# Refining a minibinder against a DUF2867 protein

A tryptophan, set among leucines, valines and a phenylalanine, marked the largely helical site studied on this DUF2867 domain-containing protein from Actinomycetes. All structures and binding effects here were computed, not measured, and may be mistaken.

Target sequence: MPTRTDLPELDDLLPTVDEIDVKTVRGAVSLREFTAGALGYSPLWIKGLFAVRMVVARVLRLETTGIPASRRLRPETVSFTPGAPATFFEVVRGEEDHYLLLKVTDNHLIGWLAIITDDAQPESTFKVVTLVRYLRPAGRFYYNLIRPFHHLVVASMAAAGTRSFAPR

Starting binder: KKKKKKKLILLLKSLKKKMSKVIDYYNKNGGGEDGIDKFAAFANKIFAKIIKEIKEFEEYLKNE

Folding the sequences together gives this model.
Amino acid sequence: MPTRTDLPELDDLLPTVDEIDVKTVRGAVSLREFTAGALGYSPLWIKGLFAVRMVVARVLRLETTGIPASRRLRPETVSFTPGAPATFFEVVRGEEDHYLLLKVTDNHLIGWLAIITDDAQPESTFKVVTLVRYLRPAGRFYYNLIRPFHHLVVASMAAAGTRSFAPR
Amino acid sequence: KKKKKKKLILLLKSLKKKMSKVIDYYNKNGGGEDGIDKFAAFANKIFAKIIKEIKEFEEYLKNE
Repeated sequence: MPTRTDLPELDDLLPTVDEIDVKTVRGAVSLREFTAGALGYSPLWIKGLFAVRMVVARVLRLETTGIPASRRLRPETVSFTPGAPATFFEVVRGEEDHYLLLKVTDNHLIGWLAIITDDAQPESTFKVVTLVRYLRPAGRFYYNLIRPFHHLVVASMAAAGTRSFAPR
Repeated sequence: KKKKKKKLILLLKSLKKKMSKVIDYYNKNGGGEDGIDKFAAFANKIFAKIIKEIKEFEEYLKNE
């Protein structure tokens, strides 16, 4: 289990969140390449989950924002500038070849996705960290409902991150 | 109205059943070396049906 000393880039966030998940993968890619591959991974089943989310949001009267998401994120367009978009996430902060912290906010929860790398050769280790803070009880109910799919989504995104832009 | 709410409830029950199939599939067949890829193939098949159901429901609401 990761500790606060294992995720120094997130020390300010860790005590404030309700849920933490860390997945670790290795890949011969840069942080930009990993991020573009992971965030660009959108198979039909993930698209379907967003469609289900819209139905559930209608029932639970949750806010859903329709920010246009890029279907293809290229490594060169990944931004580390606070406030910049990254698909449906917003960049909170980051450093080239070190880490990127992203967030998404609804009226019921705040979600963060952090990608942290050791930037090692010939393969880098990537920690894909999910953080959640509940704002309303509906947010906790919603997250508990989708939790098994959340794990599968993050695992699949991480796998895509190591593969999409990897050398042959 | 009451008709629309009944349709929504039926949709939610159908979606829950199909989503449970996807989780059950992962629990039975996931976790192997190719588990993520096999999962994606099965999940795509089920979620194609889910997307179709949602689209049909949205058309129903539009035409009422």

The 64-residue binder laid two helices across this site, the second covering the tryptophan, target W45. Each candidate added substitutions to the baseline, the best design up to that point. Residues belong to the binder unless marked as the target's.

Candidate 1. A40L/I54W enlarged two residues in helix 2: A40 grazed target Y41 and W45, and I54 rested against target A51, V52 and V55. The pair was expected to reduce affinity sharply. No reliable binding pose emerged, perhaps because the added bulk did not fit.

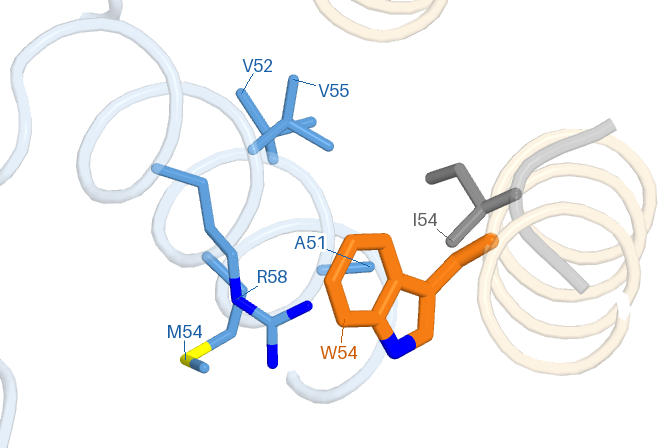
I54W beside target A51, V52 and V55, with the old side chain gray, the new one orange and target residues blue. Only one of the repeated predictions is pictured each time, with dashes for its possible hydrogen bonds; the discussion ignores those that don't recur across predictions.

Candidate 2. Y26V/F47M replaced two aromatics, Y26 lying against target L152 and F47 among target W45, G48, L49 and F149. A large reduction in affinity was expected. The binder could not be placed with confidence, suggesting that one or both rings supplied important packing surface.

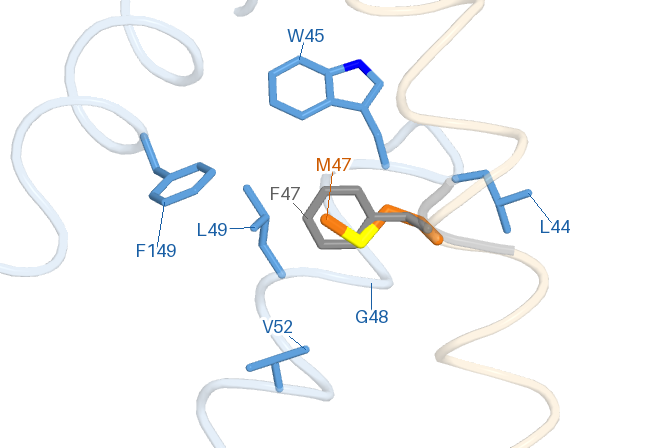
F47M among target W45, G48, L49 and F149.

Candidate 3. M19L/F57D changed M19, which touched target V52 and F149 from helix 1, and F57, which had no lasting target contact. Predicted affinity fell steeply, and the pose was uncertain. Branched leucine may have fitted poorly, or aspartate may have destabilized helix 2.

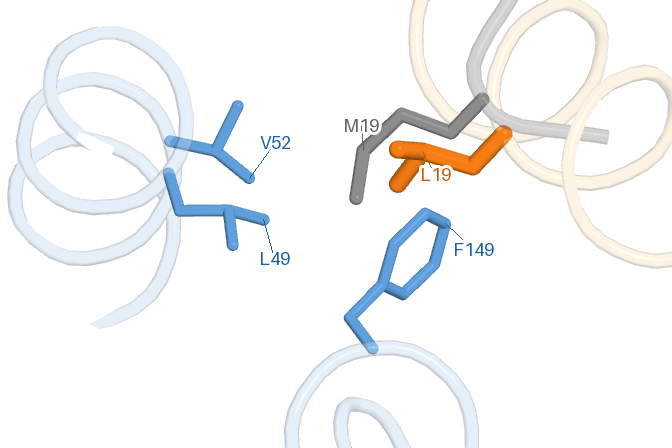
M19L near target L49, V52 and F149.

Candidate 4. L15M/I23L altered helix 1, where L15 only brushed target V52 and I23 met target P148 and F149. These substitutions were expected to enhance affinity, and both entered the baseline. M15 settled against target V52 and V55, while L23 kept its predecessor's partners. Methionine's longer reach plausibly helped, although neither change was tested alone.

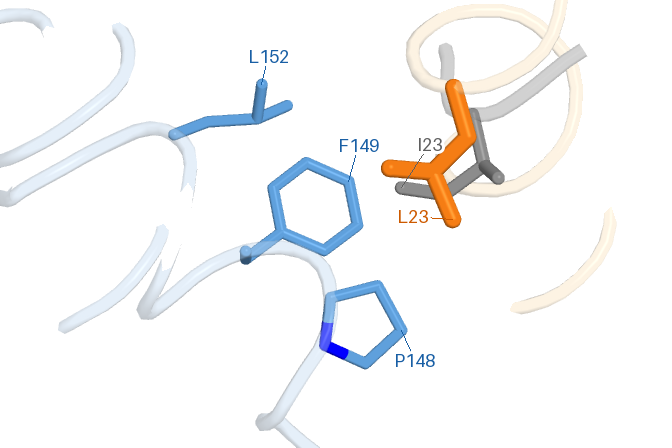
I23L beside target P148, F149 and L152.

Candidate 5. L23G/F39L removed the side chain facing target P148 and F149 and shrank the one against target W45 and L152. This was expected to reduce affinity greatly. No dependable pose was found, possibly reflecting lost nonpolar surface and glycine's tendency to loosen helices.

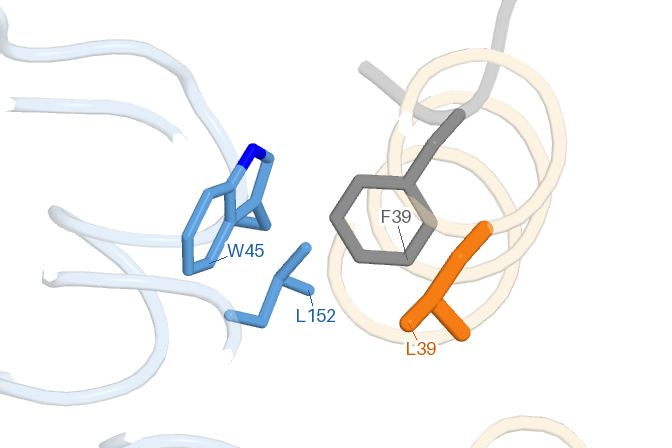
F39L with target W45 and L152.

Candidate 6. G31V/A40D replaced a loop glycine with no regular target partner and the alanine skimming target Y41 and W45. Affinity was expected to decline. Yet V31 reached target A155, and D40 hydrogen-bonded to both aromatics while leaning on target Y41. Stripping water from aspartate's charge may have cost more than those bonds returned.

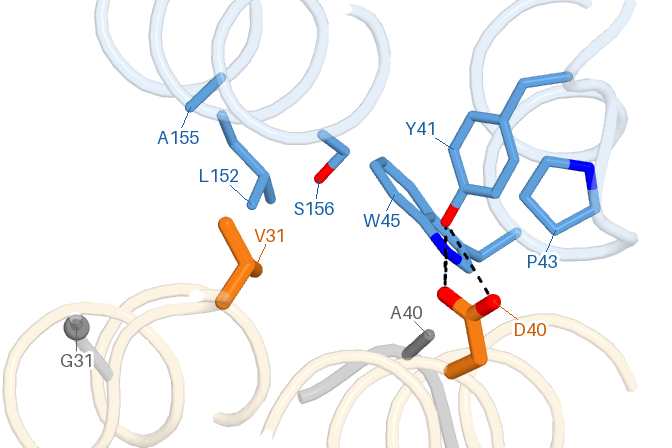
G31V/A40D with target Y41, W45 and A155.

Candidate 7. F39M/A43P changed two residues covering target W45, with F39 also touching target L152. The prediction was a severe reduction in affinity, with no trustworthy pose. Proline lacks the backbone hydrogen that a helix needs and may have distorted helix 2, though losing the ring could also have mattered.

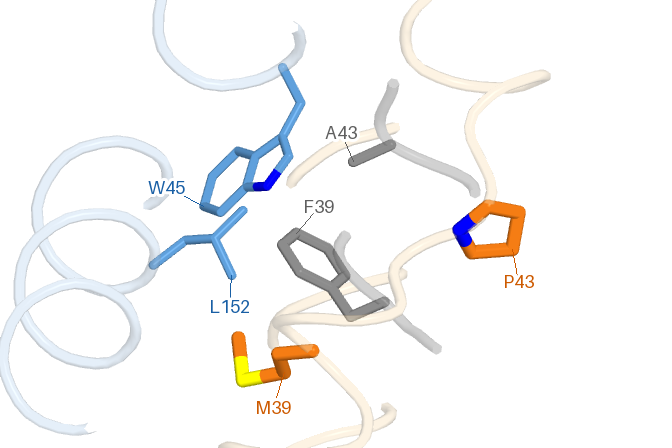
F39M/A43P beside target W45 and L152.

Candidate 8. D37E/A40V lengthened the aspartate that formed a salt bridge with target R163 and enlarged the alanine near target Y41 and W45. The combination was expected to reduce affinity. E37 lost the bridge, and V40 still only grazed the aromatics. Keeping the charge apparently did not preserve the geometry needed for pairing.

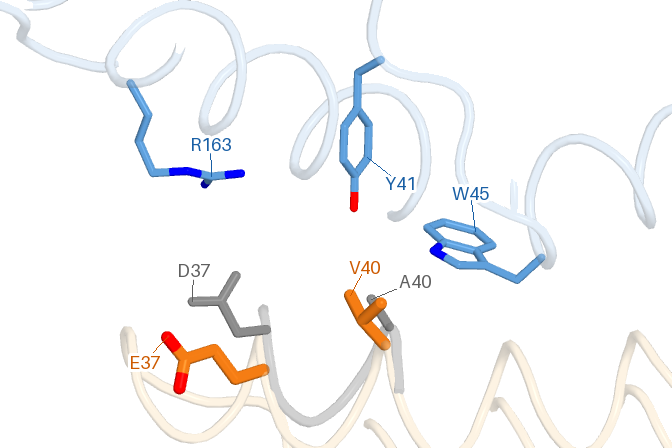
D37E/A40V with target Y41, W45 and R163.

Candidate 9. E33A/A40F removed a loop glutamate that also paired with target R163 and put a ring on the alanine beside target Y41 and W45. Much lower affinity was expected. F40 met target W45, but both salt bridges disappeared, F39 left target W45, and I54 left target V52. The new ring may have displaced existing packing.

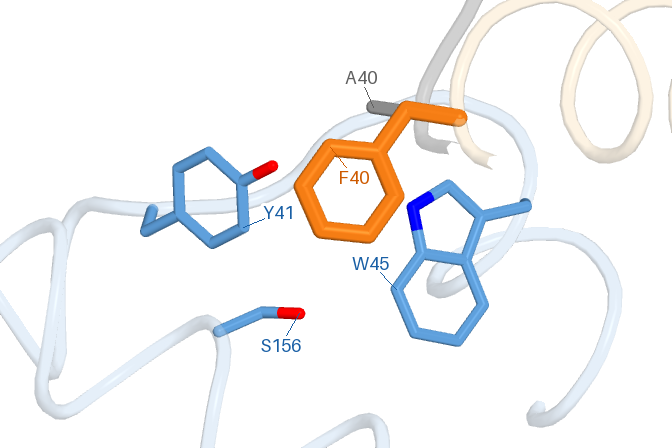
A40F near target Y41, W45 and S156.

Candidate 10. F39H/I54A made the ring against target W45 and L152 more polar and trimmed the side chain spanning target A51, V52 and V55. Modelled affinity dropped heavily. H39 held no steady contact, A54 retained only target V55, and the binder shifted, rearranging contacts along both helices. The original residues probably helped hold it in register.

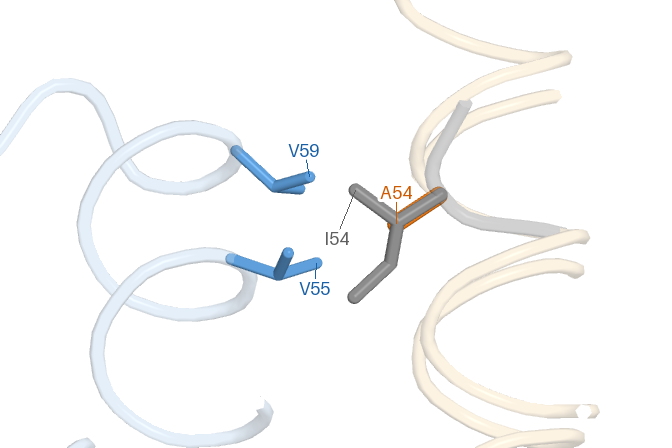
I54A near target V55 and V59, with the old binder overlaid on the new pose.

Candidate 11. L8V/F47E shortened the leucine touching target V59 and replaced the ring nestled among target W45, G48, L49 and F149. This pair was expected to reduce affinity drastically. The complex had no convincing arrangement, plausibly because a charged carboxylate is costly to bury in such an oily patch.

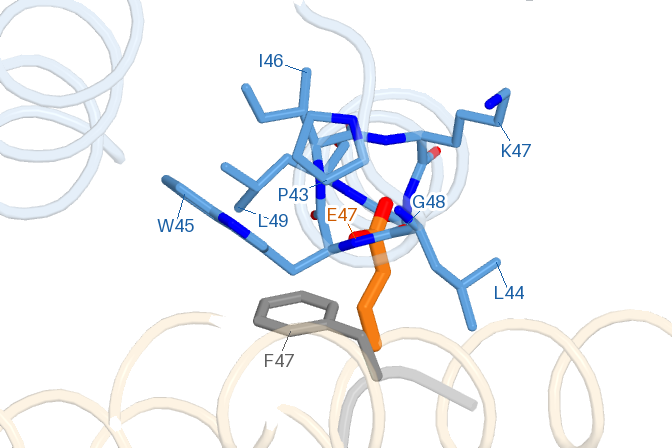
F47E near target W45, G48 and L49, with the variant overlaid on the baseline pose.

Candidate 12. F39L/I51Q changed the phenylalanine against target W45 and L152 and the isoleucine against target L44 and G48. A major loss of affinity was predicted. L39 kept only target L152, and Q51 only target G48. Thinner hydrophobic coverage was the likely cause.

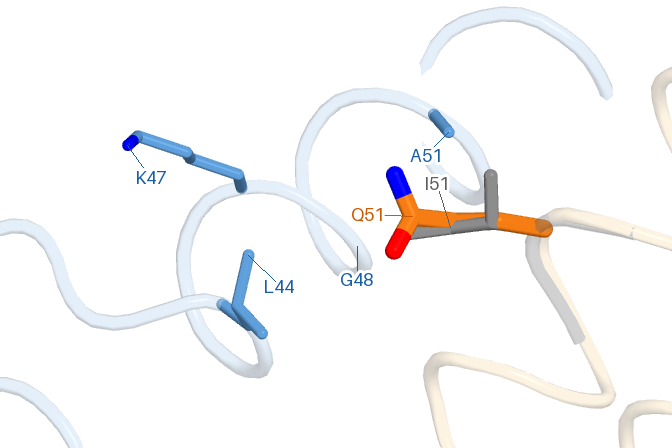
I51Q beside target L44, K47 and G48.

Candidate 13. M15L/I50H restored leucine where methionine touched target V52 and V55, and replaced an isoleucine that brushed target V52. Affinity was expected to fall far below the baseline's, and placement was unreliable. Because the starting design had docked with L15, polar H50 may have contributed.

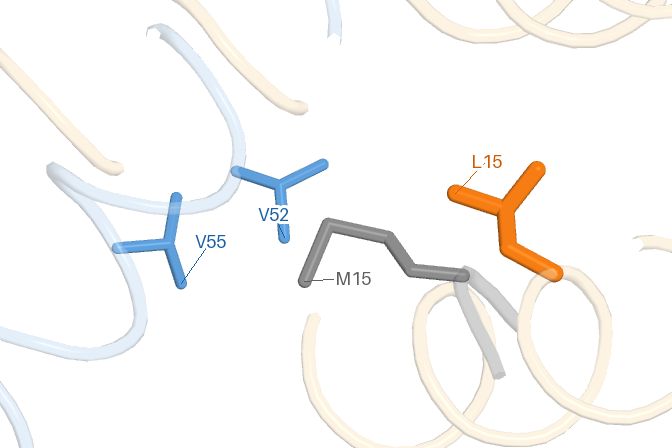
M15L near target V52 and V55, with the variant overlaid on the baseline pose.

Candidate 14. E33D/I51E shortened the glutamate paired with target R163 and put a charge where isoleucine met target L44 and G48. Reduced affinity was expected. Position 33 traded its salt bridge for a backbone hydrogen bond, and E51 lost target L44. A new contact between L23 and target L152 apparently could not compensate.

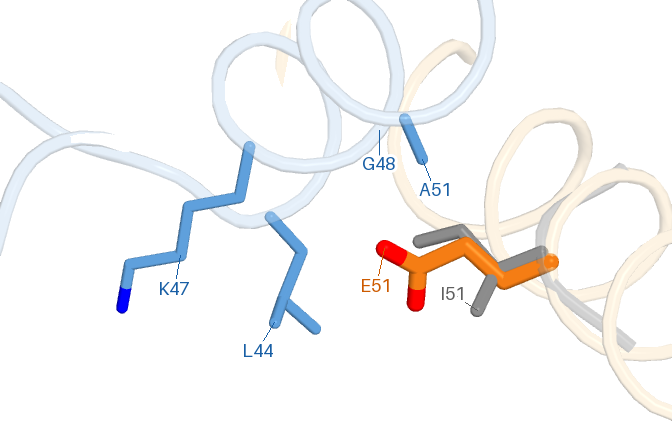
I51E beside target L44, K47 and G48.

Candidate 15. L11V/I36M changed L11, then in light contact with target V55, and I36, which sat against target S156 and A159. Together they were expected to reduce affinity markedly. V11 lost steady contact, and M36 merely skimmed target S156, suggesting looser packing on both helices.

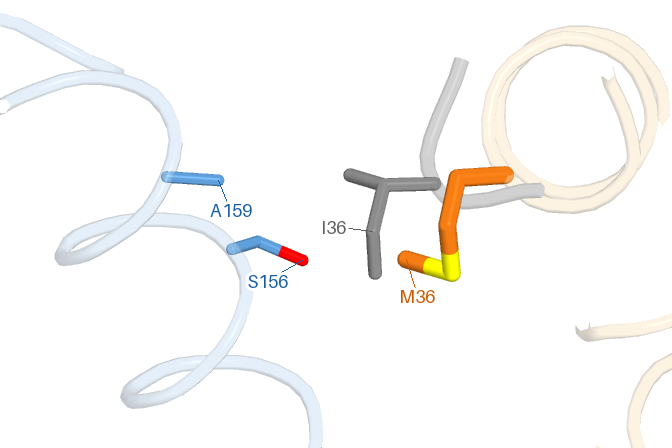
I36M near target S156 and A159.

Candidate 16. M19I/Y26M replaced the methionine against target V52 and F149 and the tyrosine against target L152. Predicted affinity was greatly reduced. Both new residues kept the same partners, so the contacts did not explain the result.

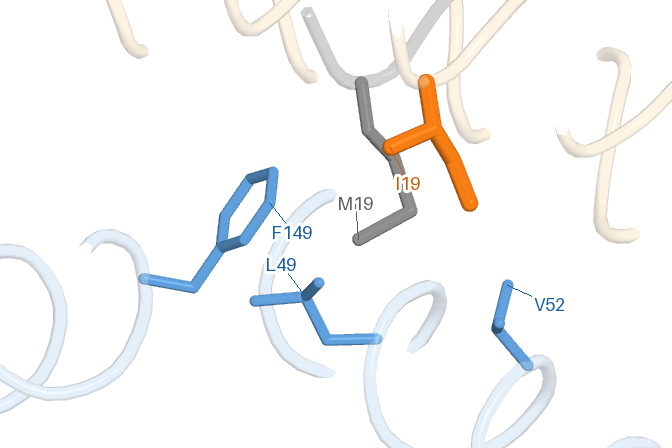
M19I with target L49, V52 and F149.

Candidate 17. I36L/E64Q changed the isoleucine against target S156 and A159 and the terminal glutamate, which had no stable target contact. The pair was expected to enhance affinity and was kept. L36 now lay against target A155, while Q64 remained unengaged. Leucine's shape or stronger helix preference may have helped, but an effect of removing the charge could not be excluded.

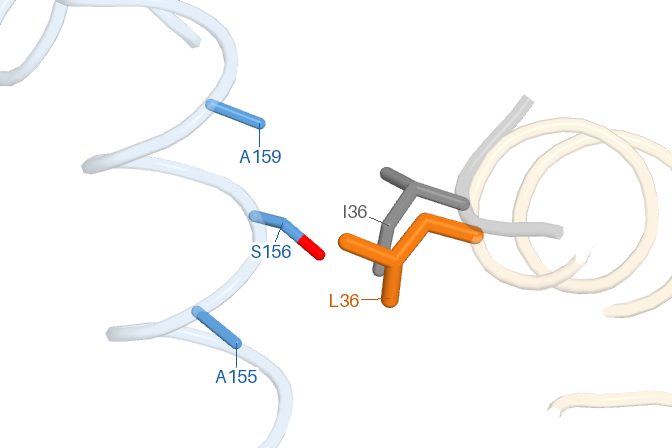
I36L beside target A155, S156 and A159.

The best design carried L15M/I23L/I36L/E64Q. It had a confidently modelled interface and was expected to bind far more strongly than the starting binder.

Final binder: KKKKKKKLILLLKSMKKKMSKVLDYYNKNGGGEDGLDKFAAFANKIFAKIIKEIKEFEEYLKNQ

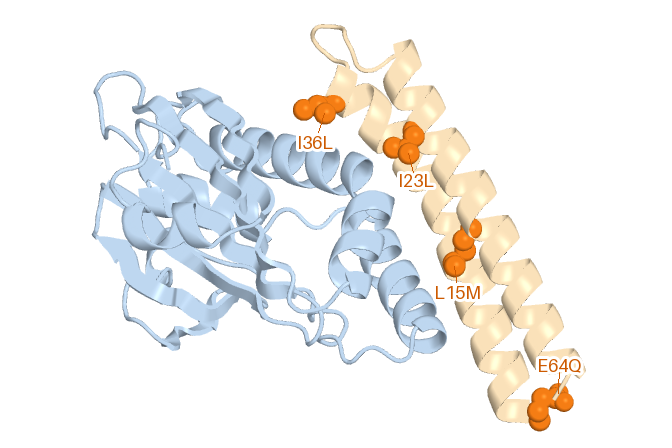
The final complex, with the target pale blue, the binder pale orange and the substituted side chains as orange spheres.

The predictions favored a broad hydrophobic face, refined by modest changes in shape. Aromatic F39 and F47 flanked target W45, with small A40 and A43 nearby and N44 hydrogen-bonding to the target backbone. Methionines at 15 and 19 covered target V52, while L23 and Y26 covered target P148, F149 and L152. Leucines at 8, 11, 12 and 36 and isoleucines at 51 and 54 extended that face, and acidic E33 and D37 suited target R163.

The predictions disfavored designs that removed interface rings, enlarged A40, broke the salt bridges, placed polar groups on the hydrophobic face, or put glycine or proline within a helix. Since substitutions always came in pairs, each of these preferences remained an inference.